The target was a DUF5615 family PIN-like protein from the Terrabacteria group.

Target sequence: MRFLVDEHIPLAVTRQLQRRYPQQVDVVRVVEVGLKGAADPAVLAWAAEQNRILITRDKATITRFAYERVAQGLAMPGVITLTRQLAILQELALIVECGVPEDLRGAVYFIP

Starting antibody Fv, with heavy (HC) and light (LC) chains each numbered sequentially: VH: QVQLVQSGAEVKKPGSSVKVSCKASGGSVSNYPISWVRQAPGQGLEWMGGIFARIGFTNYAQKFQGRVTITADESSAYMELSSLRSEDTAVYYCATVDPLGLTGYYPYWGQGTLVTVSS VL: DIQMTQSPSTLSASVGDRVTITCRASQNIYSSLAWYQQKPGKAPNLLIYKASTLHTGVPSRFSGSGSGTEFTLTISSLQPDDLATYYCQQYFDVPTFGQGTKVEVK

In silico complex, binder last:
């Protein structure tokens, strides 16, 4: 699974996810690819072009823009929104172990 | 393979509305993102808007916001353009992406519906 | 919106000629570009997607290249059946099309 992770997800979570699944996970962060401060539509367009699932804490605006892309017929590899600080790594690990990219395509998943 | 079949040509007066239908072969149109693209005579292609009924989302090009309404039922997608003017004379196409993917380009097009706006 | 500009607007060439059509995007669209062929009175037909991937059933004389803001459609040996108007389309964001290039065969 290939991810784009925004700055609201702790760096340590990113590093531990890559360490735990070095063969299954490829992660880049928004700040590493020059998208710091970019609007949600631009971040989603970049993620789509790179075939990356976006991991973020933004729920309301990202959901709207993600589904606007779907209505336009545009690529949307998936969005995972995380509400709680605790157990972020465990929740993402479950998605990596049990999911395939096709399960997330065109969808916004909320993890409470 | 998807086939898109559109309603027939229409002649309309200025100020009226037109509603064009688009039906997908082999299933419900709600399983497909349906885009609407028009082409005035001798002119290029212009994206108007799209719908993905399964997720309940519709989006419109800014130029057509307020005049276009895109809807769907189980069998068909519809594009309605109101307050028609002579410059709305065009062929109107429905198009879709691969049924399994959100790709952004259109391998499948309807045959087109000519709408003529004249007094 | 992302503006797409094609050149030339019209092109005349002989059968067997190499034909090149250019498409320029107003911003980086990476490889999110498609090419269509449209014959008079017909819907557009997809030729190429992802800037360079040939769609199934399209003759191998068609090819695409480019990334970022500059893209090219090439017909290696023009055939009479290639009389058409050609359009580029970006799908990085809200879909927009080039104004078209009409290819006339001498």

All structures and binding effects described here were computed, and none was measured.

Trial 1 evaluated LC Y91D against the starting design, the first incumbent, and the predicted effect on binding was unfavorable. LC Tyr91, in CDR-L3, had only grazed target Leu74, and the variant could not be placed reliably. A carboxylate beside that nonpolar residue may have been costly to desolvate.

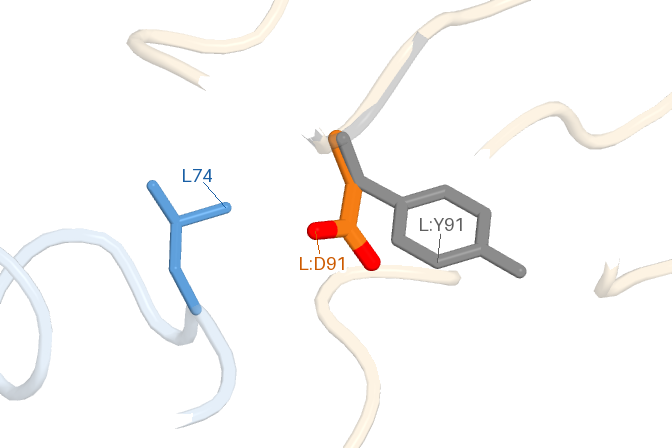
LC Y91D near target Leu74, overlaid on the earlier pose, with the old side chain gray, the new one orange and the target blue. Each close-up shows one of several predicted models, with close polar atoms joined by dashes; some don't hold up in repeat predictions, and the text doesn't count them.

In trial 2, the HC L100R and HC Y106Q variant was expected to bind less tightly than the incumbent. In CDR-H3, the HC Leu100 backbone had hydrogen-bonded to target Arg105, while HC Tyr106 lightly touched target Gln72. No dependable pose emerged. Repulsion between the arginines was conceivable, but neither substitution was tested alone.

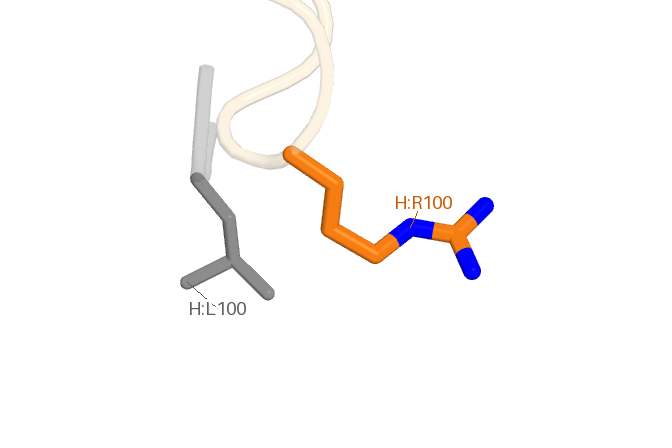
HC L100R overlaid on the earlier pose, with no target residue near enough to show.

With HC S35G and LC F92M in trial 3, predicted binding was worse. HC Ser35 had scarcely reached target Gln72, whereas LC Phe92 lay against target Ala45, Trp46 and Glu49 and hydrogen-bonded through its backbone to Arg69. The variant's placement was uncertain. Flexible methionine may have covered this helical patch less well than a flat ring.

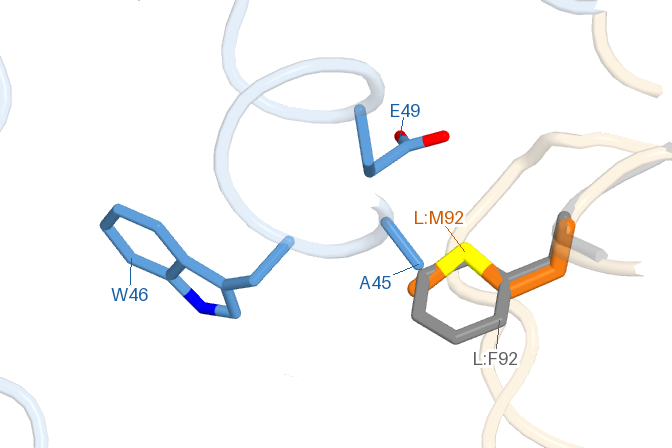
LC F92M overlaid on the earlier pose beside target Ala45, Trp46 and Glu49.

In trial 4, HC L102I lowered predicted binding. HC Leu102, in CDR-H3, had rested on target Val70 and shared a backbone hydrogen bond with Ala75. Its isomer gave no reliable pose, suggesting that shape mattered as well as hydrophobicity: isoleucine branches nearer the backbone and could have crowded the loop.

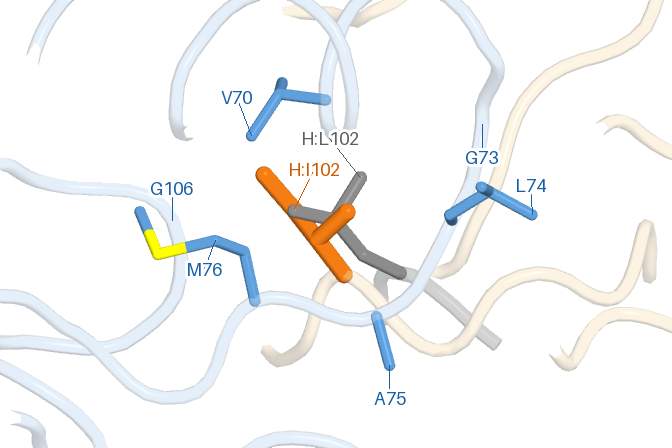
HC L102I beside target Val70 and Gly73 through Met76.

The modelled effect of HC L102R with LC S32N, in trial 5, was to weaken binding. The pair put a charge where leucine had met target Val70 and lengthened LC Ser32, a CDR-L1 hydrogen-bond partner of target Glu49. Either could have spoiled a close fit, and the binding geometry was unresolved.

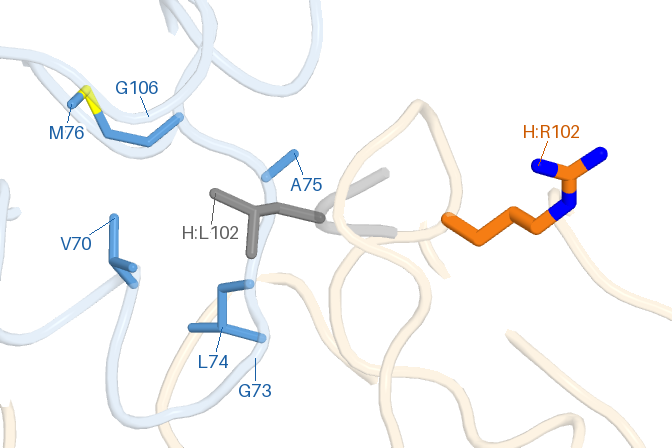
HC L102R overlaid on the earlier pose near target Val70 and Gly73 through Met76.

Trial 6 evaluated HC F57Y with LC Y30I, and the prediction was favorable. HC Tyr57, in CDR-H2, kept the phenylalanine's contact with target Tyr67. LC Ile30 still met target Glu49 but lost the tyrosine's contact with Trp46. These contacts did not explain the gain. Both substitutions entered the incumbent.

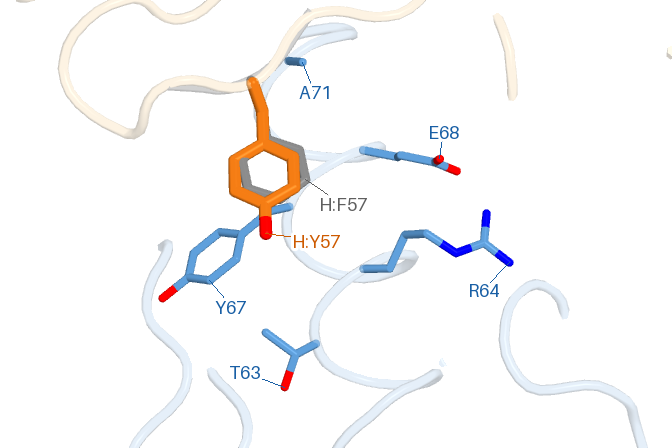
HC F57Y beside target Arg64, Tyr67 and Glu68.

In trial 7, the LC S31R and LC Y91F variant was expected to bind far less tightly than the incumbent. The LC Ser31 backbone had hydrogen-bonded to target Glu49, and LC Tyr91 had brushed Leu74. Although arginine could in principle pair with glutamate, no convincing complex resulted, and the old contacts offered no clear cause.

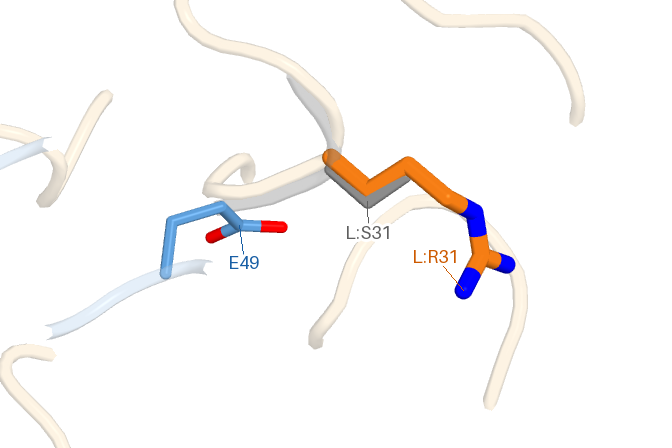
LC S31R beside target Glu49.

With HC S35D and HC N59D in trial 8, computed binding was much worse. HC Asn59, in CDR-H2, had lain against target Gln72 and hydrogen-bonded to it, and HC Ser35 bordered the same residue. The pose became uncertain, possibly because the substitutions concentrated negative charge around Gln72, near target Glu68.

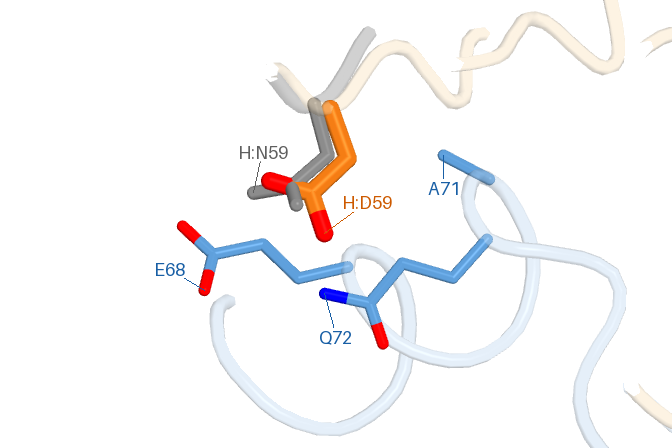
HC N59D overlaid on the earlier pose near target Glu68, Ala71 and Gln72.

In trial 9, HC I51P with HC N59S sharply lowered predicted binding. HC Ile51 had made only marginal contact with target Ala71, but proline could have distorted the base of CDR-H2. Serine offered less surface than asparagine to target Gln72. The variant had no trustworthy pose, and the effects could not be separated.

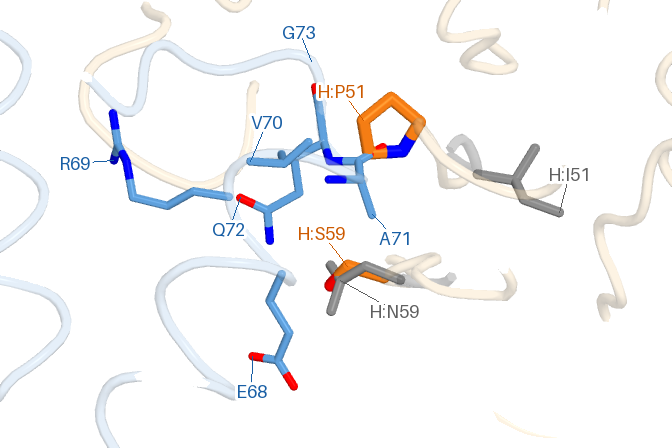
HC N59S and HC I51P overlaid on the earlier pose along target Glu68 through Gly73.

The modelled effect of HC N59R with LC S32D, in trial 10, was to weaken binding greatly. The substitutions replaced hydrogen-bond partners of target Gln72 and Glu49, respectively, and no well-defined complex remained. Aspartate may have repelled Glu49, while arginine may have been too long for the space beside Gln72.

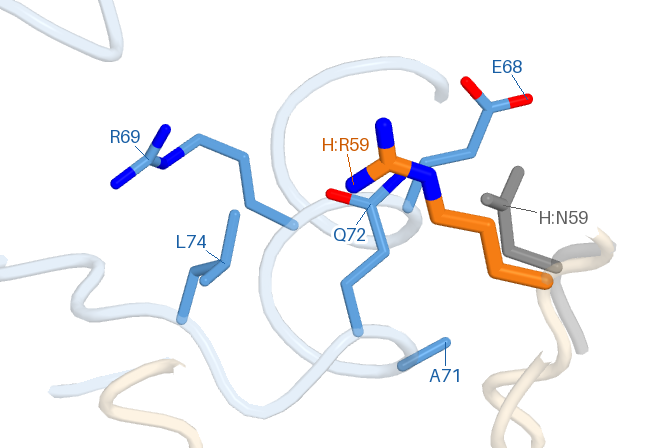
HC N59R overlaid on the earlier pose near target Glu68, Arg69 and Gln72.

Trial 11 evaluated HC L102H with LC I29G, and the prediction was strongly unfavorable. A polar ring replaced the leucine on target Val70, and glycine replaced a residue that had just reached Glu49. The variant could not be positioned with confidence. Poorer nonpolar contact or a loosened CDR-L1 could have been responsible.

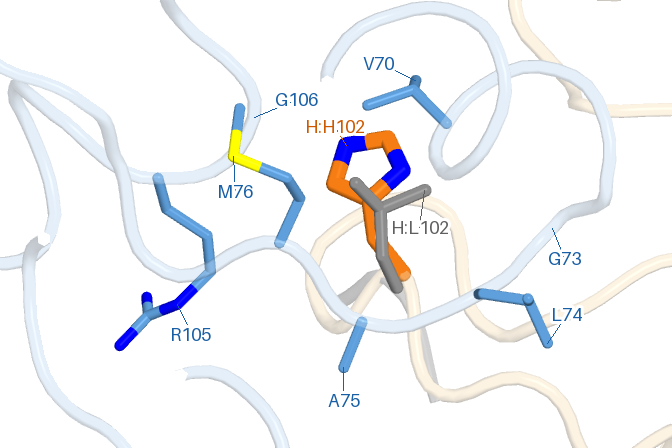
HC L102H near target Val70, Ala75 and Arg105.

In trial 12, the HC Y57F and HC L100D variant was expected to bind far less tightly than the incumbent. It restored the original ring beside target Tyr67 and placed an acid at the residue whose backbone had bonded to Arg105. Its pose was unreliable despite the apparent charge match, and the contacts did not show why.

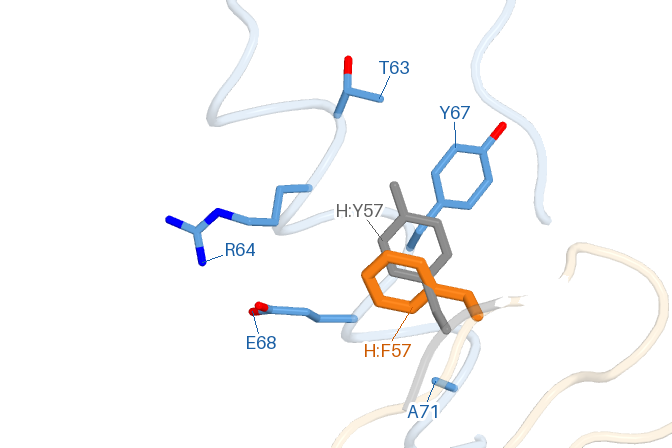
HC Y57F beside target Arg64, Tyr67 and Glu68.

With LC I30Y and LC D93S in trial 13, predicted binding was better. Where isoleucine had met only target Glu49, the restored LC Tyr30 also lay against Trp46 and hydrogen-bonded to it, which plausibly helped. LC Ser93 stayed peripheral, skimming target Arg69 and Leu74 but no longer Gln72. The LC Ser31 backbone lost its bond to Glu49. Both substitutions were carried forward.

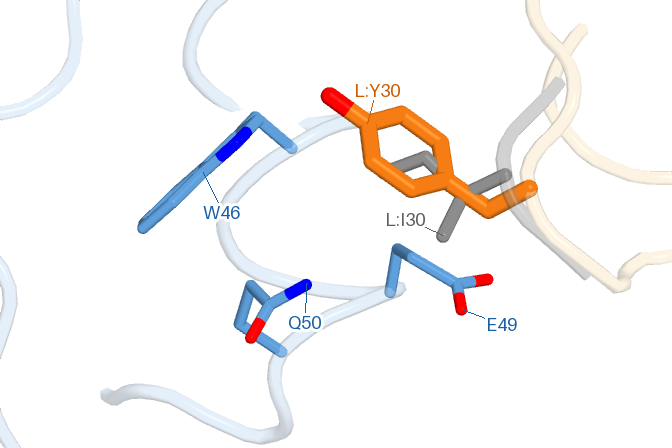
LC I30Y beside target Trp46, Glu49 and Gln50.

In trial 14, HC V97S with LC S32P markedly lowered predicted binding. HC Val97 had covered target Gly73, and LC Ser32 had hydrogen-bonded to Glu49. No credible pose was obtained. Serine reduced the nonpolar surface available to Gly73 and proline removed the hydroxyl facing Glu49, so either could have contributed.

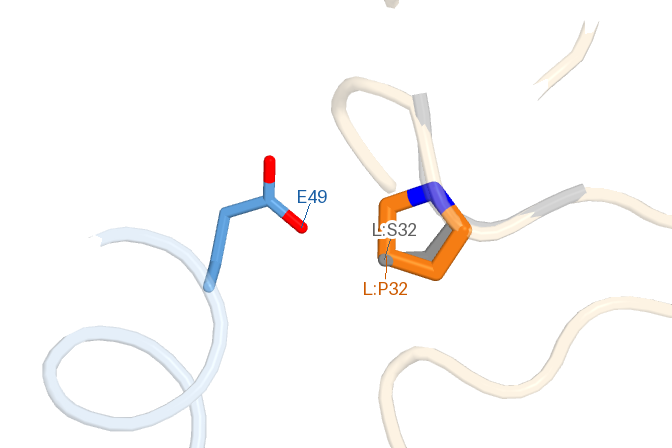
LC S32P overlaid on the earlier pose beside target Glu49.

The modelled effect of HC N59V, in trial 15, was to strengthen binding. Valine gave up the asparagine's hydrogen bond to target Gln72 but fitted against both Glu68 and Gln72. HC Phe52 gained contact with target Ala71, and HC Leu102 recovered a backbone bond to Ala75 that had lapsed. Compact nonpolar packing apparently mattered more here than the lost bond. This variant became the incumbent.

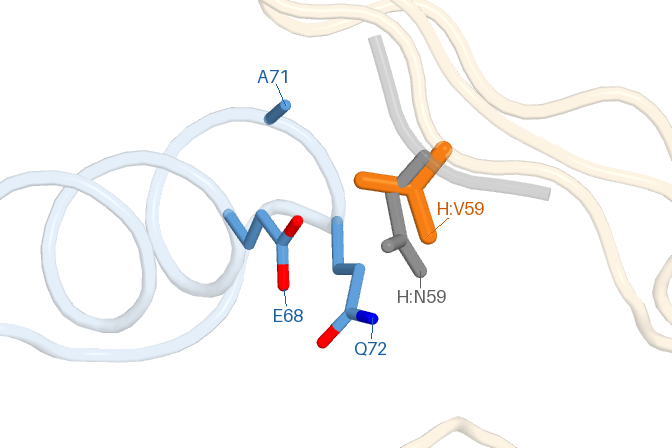
HC N59V beside target Glu68, Ala71 and Gln72.

Trial 16 evaluated HC S35Q with LC Y91G, and the prediction was favorable. Unlike the short serine, HC Gln35 in CDR-H1 pressed against target Gln72 and hydrogen-bonded to the backbone of Ala71 and Gln72. LC Gly91 only grazed target Arg69 and Leu74. HC Pro33 gained contact with Ala71 and HC Tyr106 bonded to the Gln72 backbone, although HC Leu102 lost its Ala75 bond. The new bonds may have satisfied exposed carbonyls at the end of the target helix, but neither substitution was isolated. Both were retained.

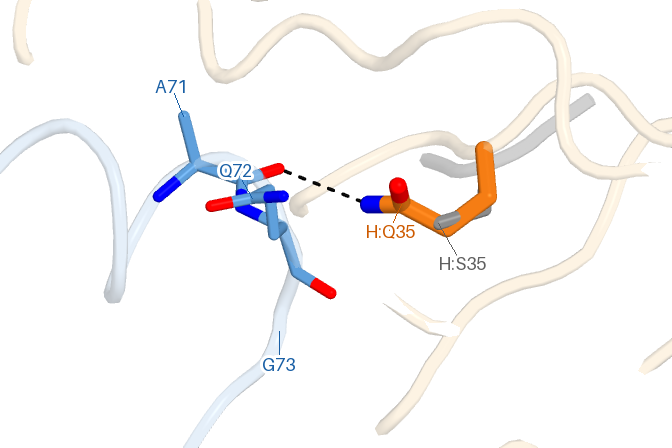
HC S35Q beside target Ala71, Gln72 and Gly73.

In trial 17, the LC Y30W variant was expected to bind about as well as the incumbent. Tryptophan kept the contacts with target Trp46 and Glu49 but lacked the tyrosine's hydrogen bond to Trp46. Its larger ring may have compensated. The incumbent was kept.

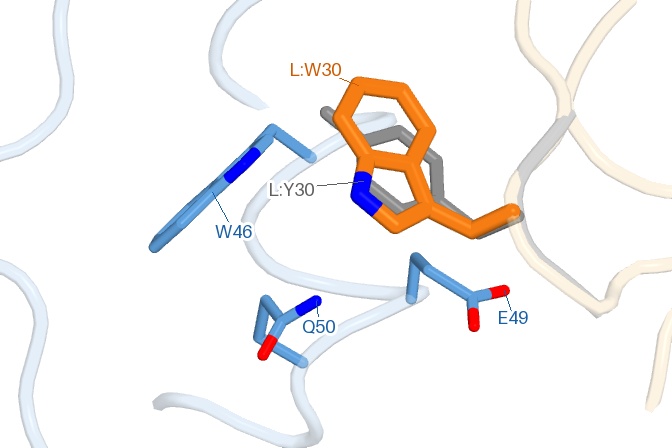
LC Y30W beside target Trp46, Glu49 and Gln50.

The best design was that of trial 16, which differed from the start by HC S35Q, F57Y and N59V and by LC Y91G and D93S. Its predicted binding was far better than the starting design's, and its interface was modelled with confidence.

Final sequence: VH: QVQLVQSGAEVKKPGSSVKVSCKASGGSVSNYPIQWVRQAPGQGLEWMGGIFARIGYTVYAQKFQGRVTITADESSAYMELSSLRSEDTAVYYCATVDPLGLTGYYPYWGQGTLVTVSS VL: DIQMTQSPSTLSASVGDRVTITCRASQNIYSSLAWYQQKPGKAPNLLIYKASTLHTGVPSRFSGSGSGTEFTLTISSLQPDDLATYYCQQGFSVPTFGQGTKVEVK

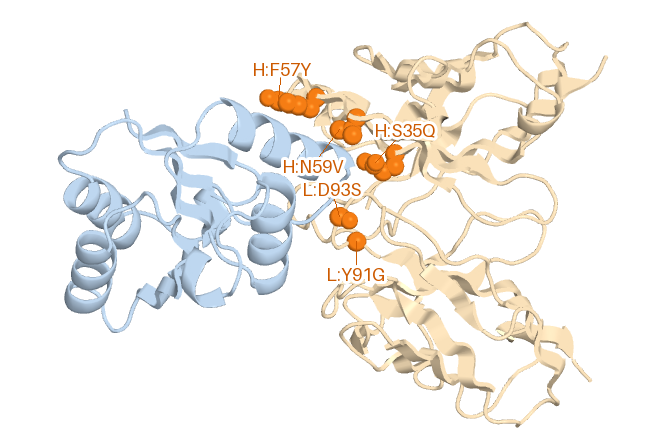
The final complex, with the target pale blue, the binder pale orange and side chains that differ from the start as orange spheres.

Overall, the predictions favored close packing around the target helix ending at Gln72 and the loop that follows. Target Tyr67 through Ala71 suited aromatic and aliphatic partners: HC Phe52, Ile55, Tyr57 and Leu102. Gln72 was enclosed by HC Trp47, compact nonpolar HC Val59 and HC Gln35, a neutral donor long enough to reach the target backbone, as HC Tyr106 also did. Target Gly73 was covered by HC Pro33, Val97 and Leu102 and bonded to the backbone of HC Thr103 and Gly104. At target Ala45, Trp46 and Glu49, the predictions favored aromatic rings at LC positions 30 and 92 and a small hydroxyl at LC position 32.

The clearest substitutions to avoid were HC L102I and LC Y91D, each predicted to weaken binding on its own. Every variant that introduced a charged residue or proline, or replaced LC Ser32, also fared worse, although nearly all of that evidence came from paired substitutions.